A β-strand at the edge of a sheet offers a partner a row of backbone hydrogen-bond donors and acceptors. Water can satisfy these groups too, and one peptide backbone is much like another, so a binder that pairs with such a strand needs side chains that make the match specific. This is the problem posed by an acyl-CoA thioesterase from a Calditrichota bacterium, approached here with a 65-residue minibinder.

Target sequence: MRDIKMNPTGFTKEYEIRWCDVDPNMHMRHTVIGDITDHIRGVYFEQHDISFQKLREMMVGPVLLQYSVRFLREVMMYEKVLVEFQIKSLSRDLRKFRFYHRIYKMDGQIAAEVEVFGAWMDLVKRKITVPPDLVRGVLDHAPMADNFEWMD

Starting binder sequence: MDFSDRYDVEIEIRPLDPSEPLSLNRLEINVDVDPLFPDEDDLGELSSAVFKRIEDAVLEAAENL

All structures and binding effects described here are computed predictions, and none is an experimental finding.

In the starting model, binder residues L27, I29, V31 and V33 pair through their backbones with target residues F71, V69, Y67 and L65, respectively. The binder's helix lays F51, E55 and V58 against the target helix that carries H30, T31 and G34, and loops add contacts at either end of the strand. Each mutant is made from, and compared with, the best design so far, called the reference. Mutations always refer to the binder.

Should the binder carry N25D and K52Y, its affinity is predicted to hold roughly steady. Loop residue N25 hydrogen-bonds to the target's E74, whereas aspartate puts a like charge beside it. On the binder's helix, Y52 gains a contact with target D38 that lysine lacked, while the bond from binder D32 to target Q66 disappears. Gains and losses may cancel, and the starting design remains the reference.

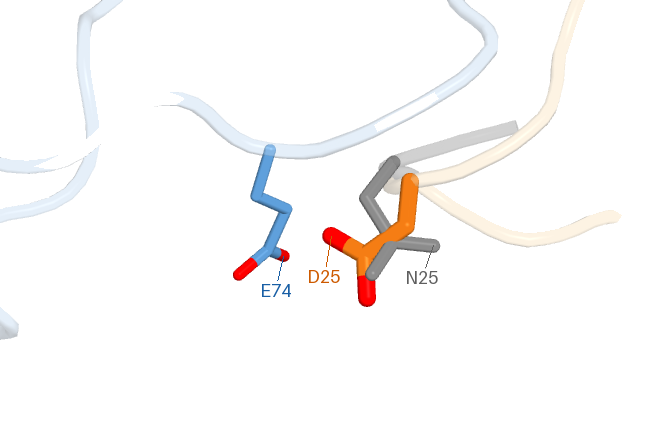
N25D beside target E74, with the old side chain in gray, the new one in orange and target residues in blue. The close-ups each come from a single predicted structure, whose polar contacts are dashed; the text counts only contacts that most of the models share.

The predicted binding change for I29L with S47V is a decrease. In the reference, strand residue I29 packs against target F71, and loop residue S47 hydrogen-bonds to target D38. Leucine gives up the β-branching that suits a strand, and valine has no hydroxyl to offer. The mutant cannot be placed reliably on the target, so either explanation is conjecture.

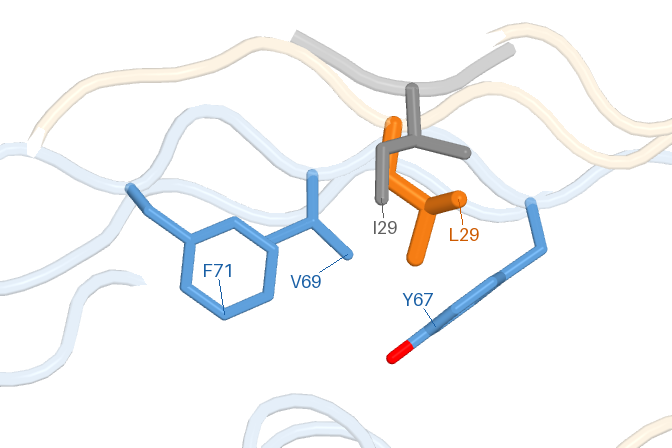
I29L with target Y67, V69 and F71.

In the N25Y and E28I mutant, predicted recognition of the target is far poorer. A bulky ring replaces the amide that bonds to target E74, and a hydrocarbon replaces the strand glutamate lying against target R70. Removing an acid from beside an arginine is plausibly costly, but no dependable model of the complex emerges to show it.

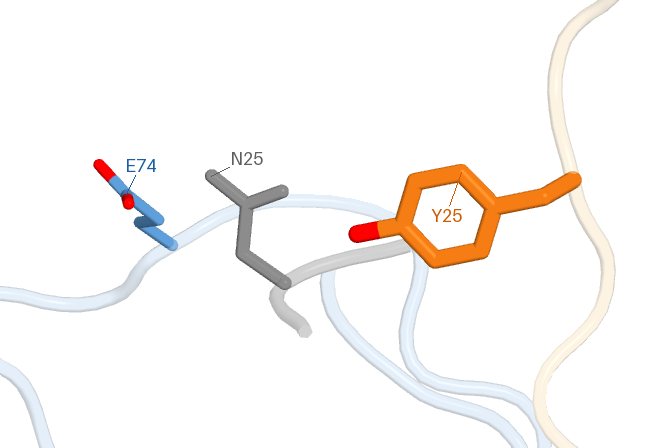
N25Y near target E74, with the mutant laid onto the reference pose.

With I29Y and V58S, affinity is expected to fall sharply. Both original side chains make nonpolar contacts, I29 with target F71 and V58, from the helix, with target H30. Each replacement brings a hydroxyl that may be hard to satisfy there, and serine is also a poor helix former. How this mutant would dock is uncertain.

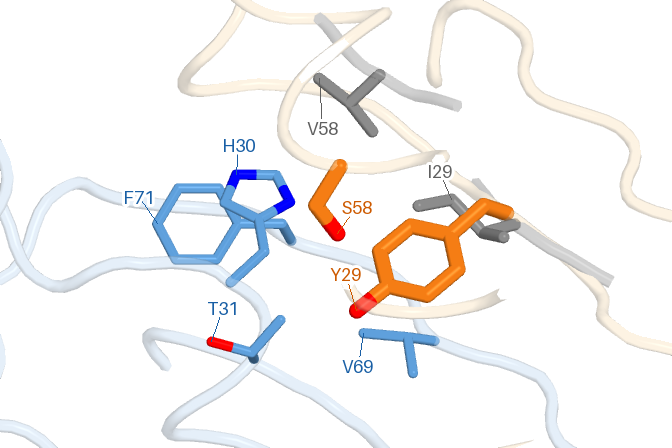
I29Y and V58S with target H30, T31, V69 and F71.

For V31Q with F51I, the computed change in binding is a loss. Strand residue V31 and helix residue F51 both rest on target Y67, and F51 also covers target T31 and G34. Glutamine adds polarity and isoleucine removes a broad aromatic face, which may weaken this cluster, though the model settles on no trustworthy arrangement.

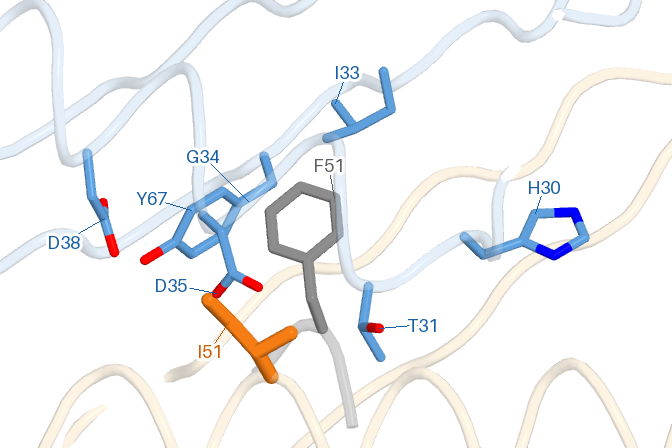
F51I near target T31, G34, D38 and Y67, with the mutant laid onto the reference pose.

The R26N and F51D mutant is predicted to recognize the target much less well. R26, in the loop before the strand, hydrogen-bonds to the backbone of target L72, and asparagine has a shorter reach. Aspartate at 51 would put a charge where a ring used to pack, near the target's acidic D35 and D38. That seems unfavorable, but the binding mode is unresolved and the two effects cannot be separated.

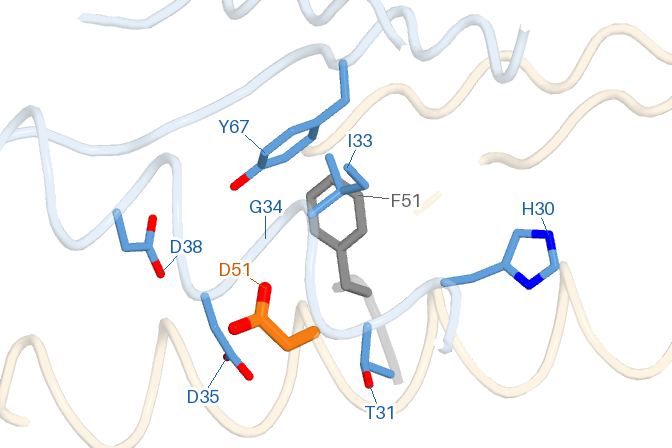
F51D near target G34, D35, D38 and Y67, with the mutant laid onto the reference pose.

Should the binder carry I29F and L43A, its predicted affinity drops. Phenylalanine enlarges the strand side chain next to target F71, while alanine trims away most of the loop leucine that lies on target G61. Crowding or lost packing could be responsible, and there is no reliable structure to decide between them.

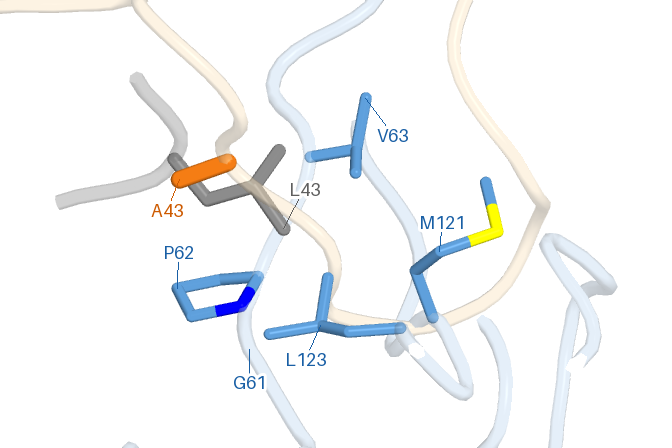
L43A near target G61, P62, M121 and L123, with the mutant laid onto the reference pose.

Pairing L24F with I29L gives a computed decrease in binding. Loop residue L24 bonds to target H30 through its backbone, so a ring adds bulk without an obvious benefit. The docking is again uncertain. Both mutants containing I29L have fared worse, which casts suspicion on leucine beside target F71, although it never appears alone.

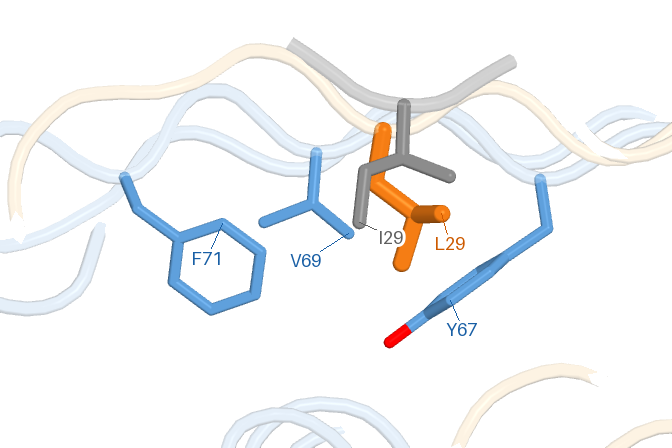
I29L alongside target Y67, V69 and F71.

In the E28R and V58N mutant, modelled recognition is far weaker. Arginine at 28 would face the target's R70 with a like charge, and asparagine replaces the nonpolar helix contact with target H30. No convincing complex is obtained, but the result echoes the earlier losses involving each position.

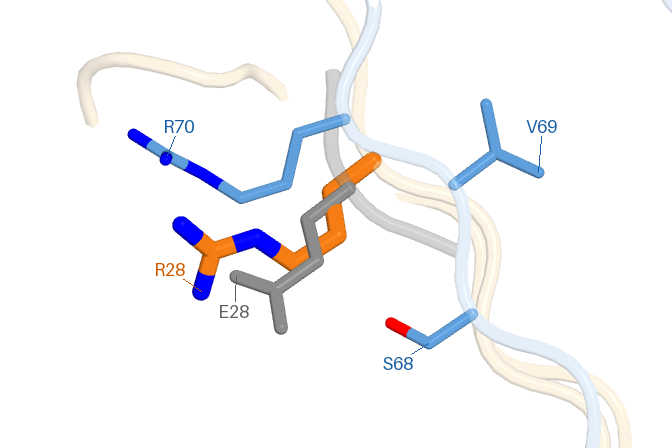
E28R with target S68, V69 and R70.

If the binder takes E28N and L43A, its affinity is expected to decline. The acid beside target R70 becomes neutral, and the side chain on target G61 shrinks again. The mutant's placement is unreliable. All three replacements of E28 accompany a loss, suggesting that its charge matters, though each comes with a second mutation.

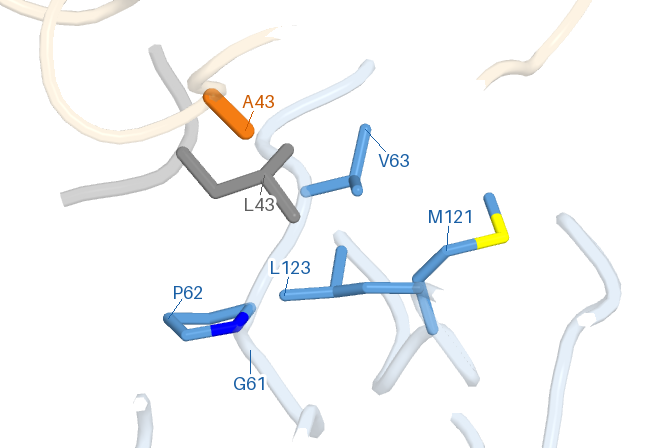
L43A beside target G61, P62, V63, M121 and L123, with the mutant laid onto the reference pose.

The predicted change for I29F with F37Y is negligible. F29 keeps the backbone bond to target V69 but no longer packs on F71, and loop residue 37 loses its contact with target R126. The binder shifts, giving up packing by V31 and V58 while its D39 and D41 form salt bridges to target K127 and R95. Since I29F can be accommodated, L43A becomes the likelier cause of the loss when those two were combined. The reference is unchanged.

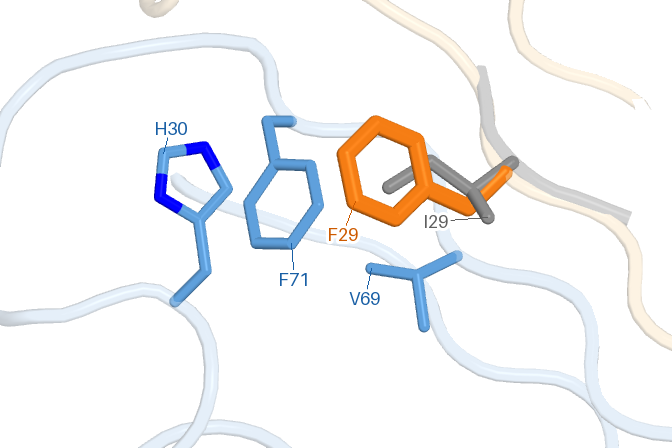
I29F with target H30, V69 and F71.

In the F37S and S47W mutant, predicted recognition is intact. Serine at 37 leaves target R126. Tryptophan at 47 trades the hydrogen bond to target D38 for one to the backbone of L64, and packs against L64 and Y67. Neither original side chain appears indispensable, though the new packing may be masking a cost. These mutations are not kept.

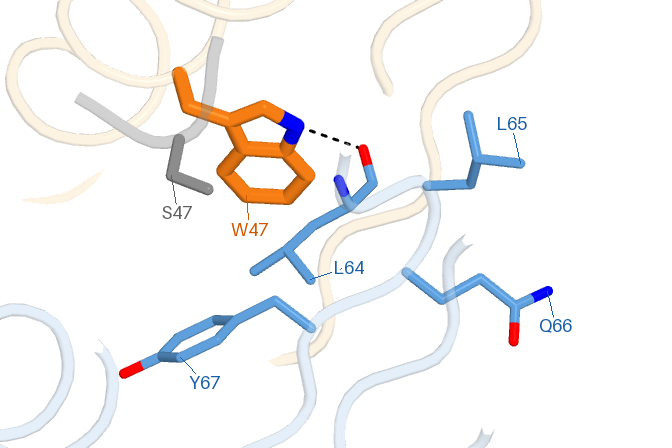
S47W with target L64, L65, Q66 and Y67, with the old binder laid onto the new pose.

Given R26G and L43I, the binder's computed affinity stays about level. Glycine replaces the bond to target L72 with a backbone pairing to F71, and isoleucine extends the loop's contact from target G61 to P62 and L123. Nearby, binder L16, L24 and L27 each lose a contact, while N25 and I54 gain one. The exchange appears even, and the starting design stays the reference.

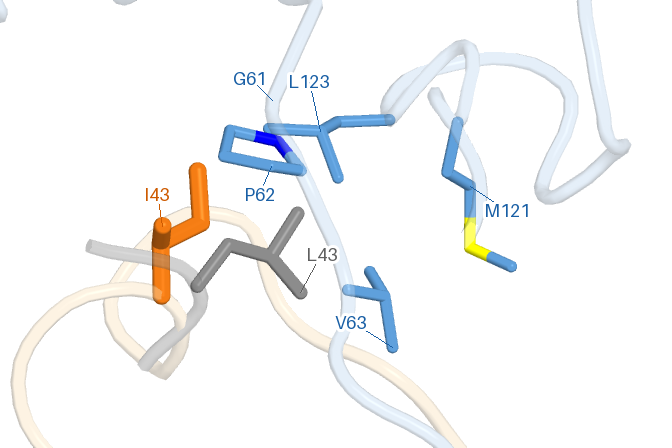
L43I with target G61, P62, V63, M121 and L123.

For L16D with P38D, the predicted change in binding is downward. Binder L16 packs on target R70 and L72, whereas binder P38 only grazes M121 and R126. Aspartate might seem a good partner for those arginines, but it sacrifices nonpolar surface in one loop and proline's rigidity in the other. The model gives no firm pose in which to test either idea.

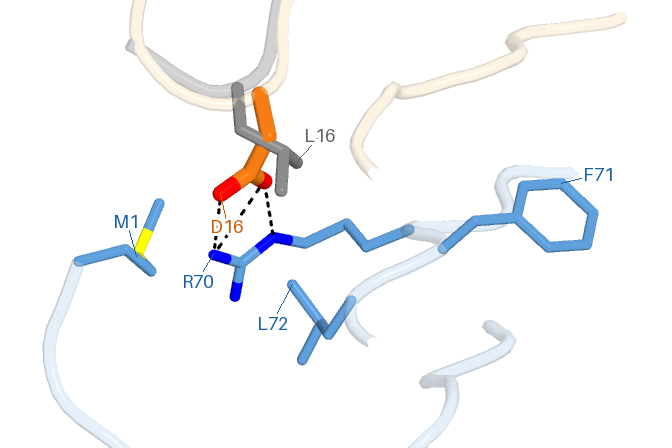
L16D with target M1, R70, F71 and L72.

In the L43Y and E45M mutant, predicted recognition is better. Where leucine touched only G61, tyrosine spreads over target F52, L55, R56, V60, G61, P62 and L123 and hydrogen-bonds to the backbone of V60. Its loop neighbor E45 had no steady contact, but methionine packs on target D38 and F52. Burying more nonpolar surface and removing an acid near target D38 could both help. This double mutant becomes the reference.

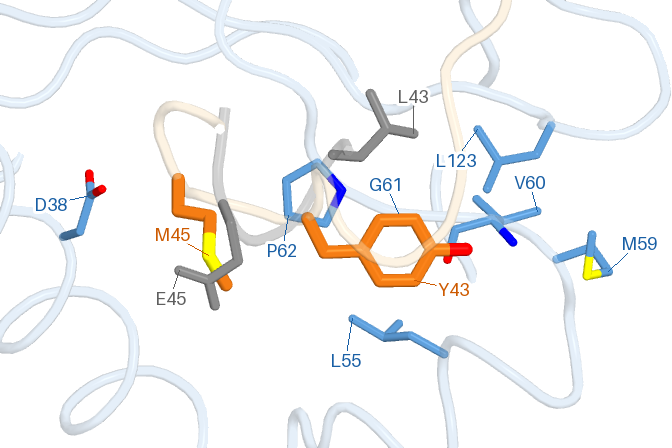
L43Y and E45M with target D38, L55, M59, V60, G61, P62 and L123.

Should this reference carry L24A and L46F, its affinity is predicted to change little. Alanine preserves the backbone bond to target H30. Loop residue 46 had bonded to target D38 and packed on L64 and Y67; as phenylalanine, in a shifted pose, it packs on L65 and bonds through its backbone to R126. Binder F51 gains packing as V31 and P35 lose some, and neither mutation is retained.

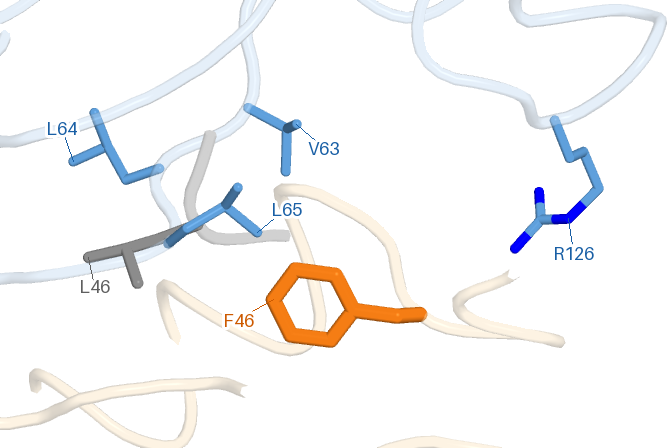
L46F with target V63, L64, L65 and R126, with the old binder laid onto the new pose.

The computed binding change for V31F with D39I is a large decrease. F31 still pairs with and packs on target Y67, and loop residue D39 had only brushed target L123, which isoleucine does not engage. However, binder I29, P35 and P38 lose their packing on target V69, V63 and L123. The larger ring may unseat its strand neighbors, but the contacts do not fully explain so large a loss.

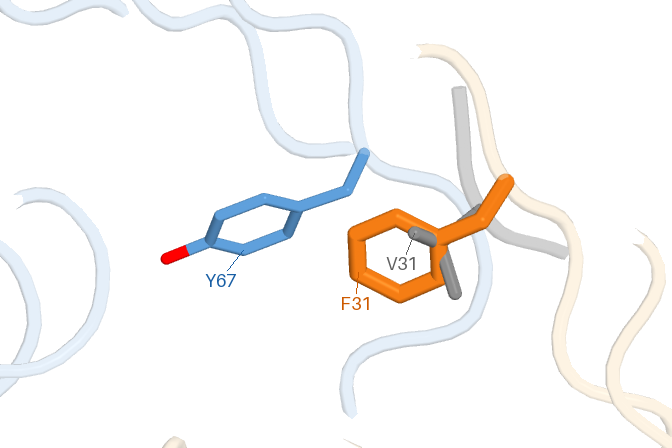
V31F against target Y67.

In the L24A and Y43L mutant, predicted recognition is far better. A24 again keeps the backbone bond to target H30. The binder shifts, and the restored leucine leaves the tyrosine's patch to pack on target M121 and I128 and pair its backbone with R126. Binder D39 and D41 form salt bridges with target K127 and R95, while I29 and V31 lose packing on F71 and Y67.

A better-seated loop may explain the gain, but the same salt bridges arose with I29F and F37Y to no net benefit, and L24A brought none alongside L46F. The combination, which still includes M45, seems to be what counts, and it becomes the reference.

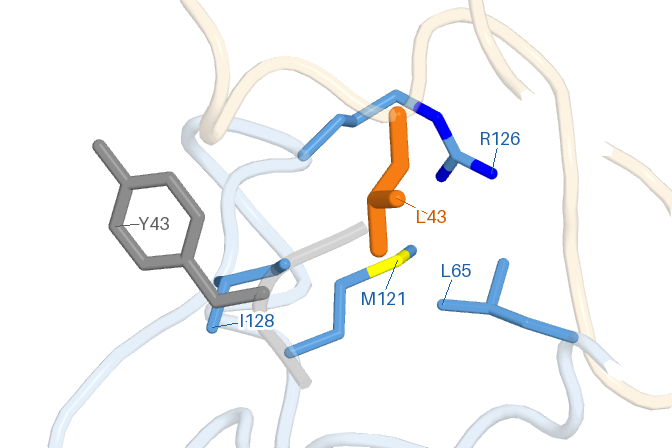
Y43L with target L65, M121, R126 and I128, with the old binder laid onto the new pose.

With L59A and E63Q, affinity is expected to fall steeply. In the reference pose, helix residue L59 packs among target H30, T31, Y67 and F71. Binder E63 lies on target R29 and H30 and bonds to the backbone of H30, despite the like charge of target D23 nearby. Neither replacement holds a steady contact, the pose shifts, and the salt bridge from binder E28 to target R70 is lost. The helix has probably lost an anchor, though the mutations are not tested singly.

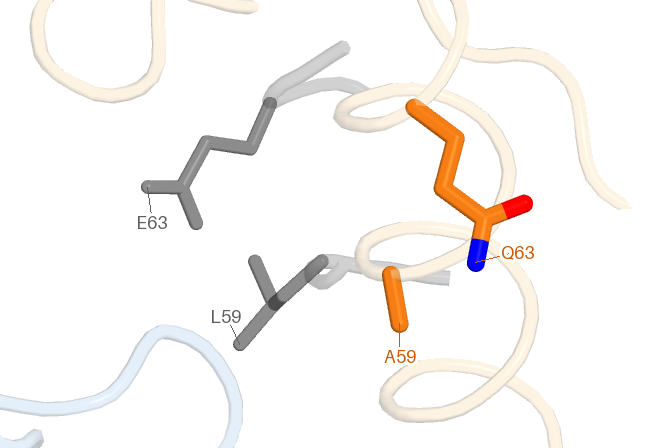
L59A and E63Q, with the old binder laid onto the new pose and no target residue close enough to be drawn.

The best design overall is therefore the L24A and Y43L mutant. Because position 43 has returned to leucine, it differs from the start only by L24A and E45M. It is predicted to bind far better than the start, with a confidently modelled interface.

Final binder sequence: MDFSDRYDVEIEIRPLDPSEPLSANRLEINVDVDPLFPDEDDLGMLSSAVFKRIEDAVLEAAENL

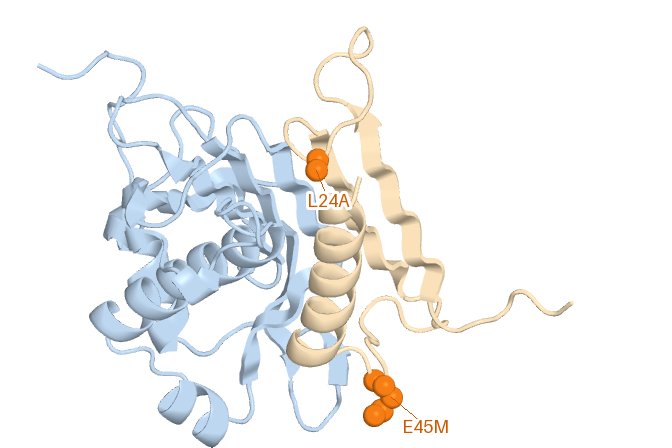
The final complex, with the target in pale blue, the binder in pale orange and the side chains that differ from the start as orange spheres.

The predictions favor a binder that pairs residues 27, 29, 31 and 33 with the target's strand from F71 to L65 and supports that pairing on both sides. Along the strand they favor isoleucine at 29, compact valine at 31 and glutamate at 28, opposite target R70. The helix wants large nonpolar side chains, F51 over target L64 to Y67 and L59 among H30, T31, Y67 and F71, with E63 against R29 and H30. In the loops, the favored design has L16 on target R70 and L72, a small residue at 24, L43 on target M121 and I128, methionine at 45, and aspartates at 39 and 41 to meet target K127 and R95.

Positions 37 and 47 look more forgiving. The changes to avoid, judged always from paired mutations, are removing the acid at 28, putting a ring or a polar group at 31, shrinking 43 or 59 to alanine, and making 16, 51 or 58 polar. More contacts at one residue are no guarantee of higher predicted affinity, as the tyrosine at 43 shows: the predictions favor the combination that seats strand, loop and helix together.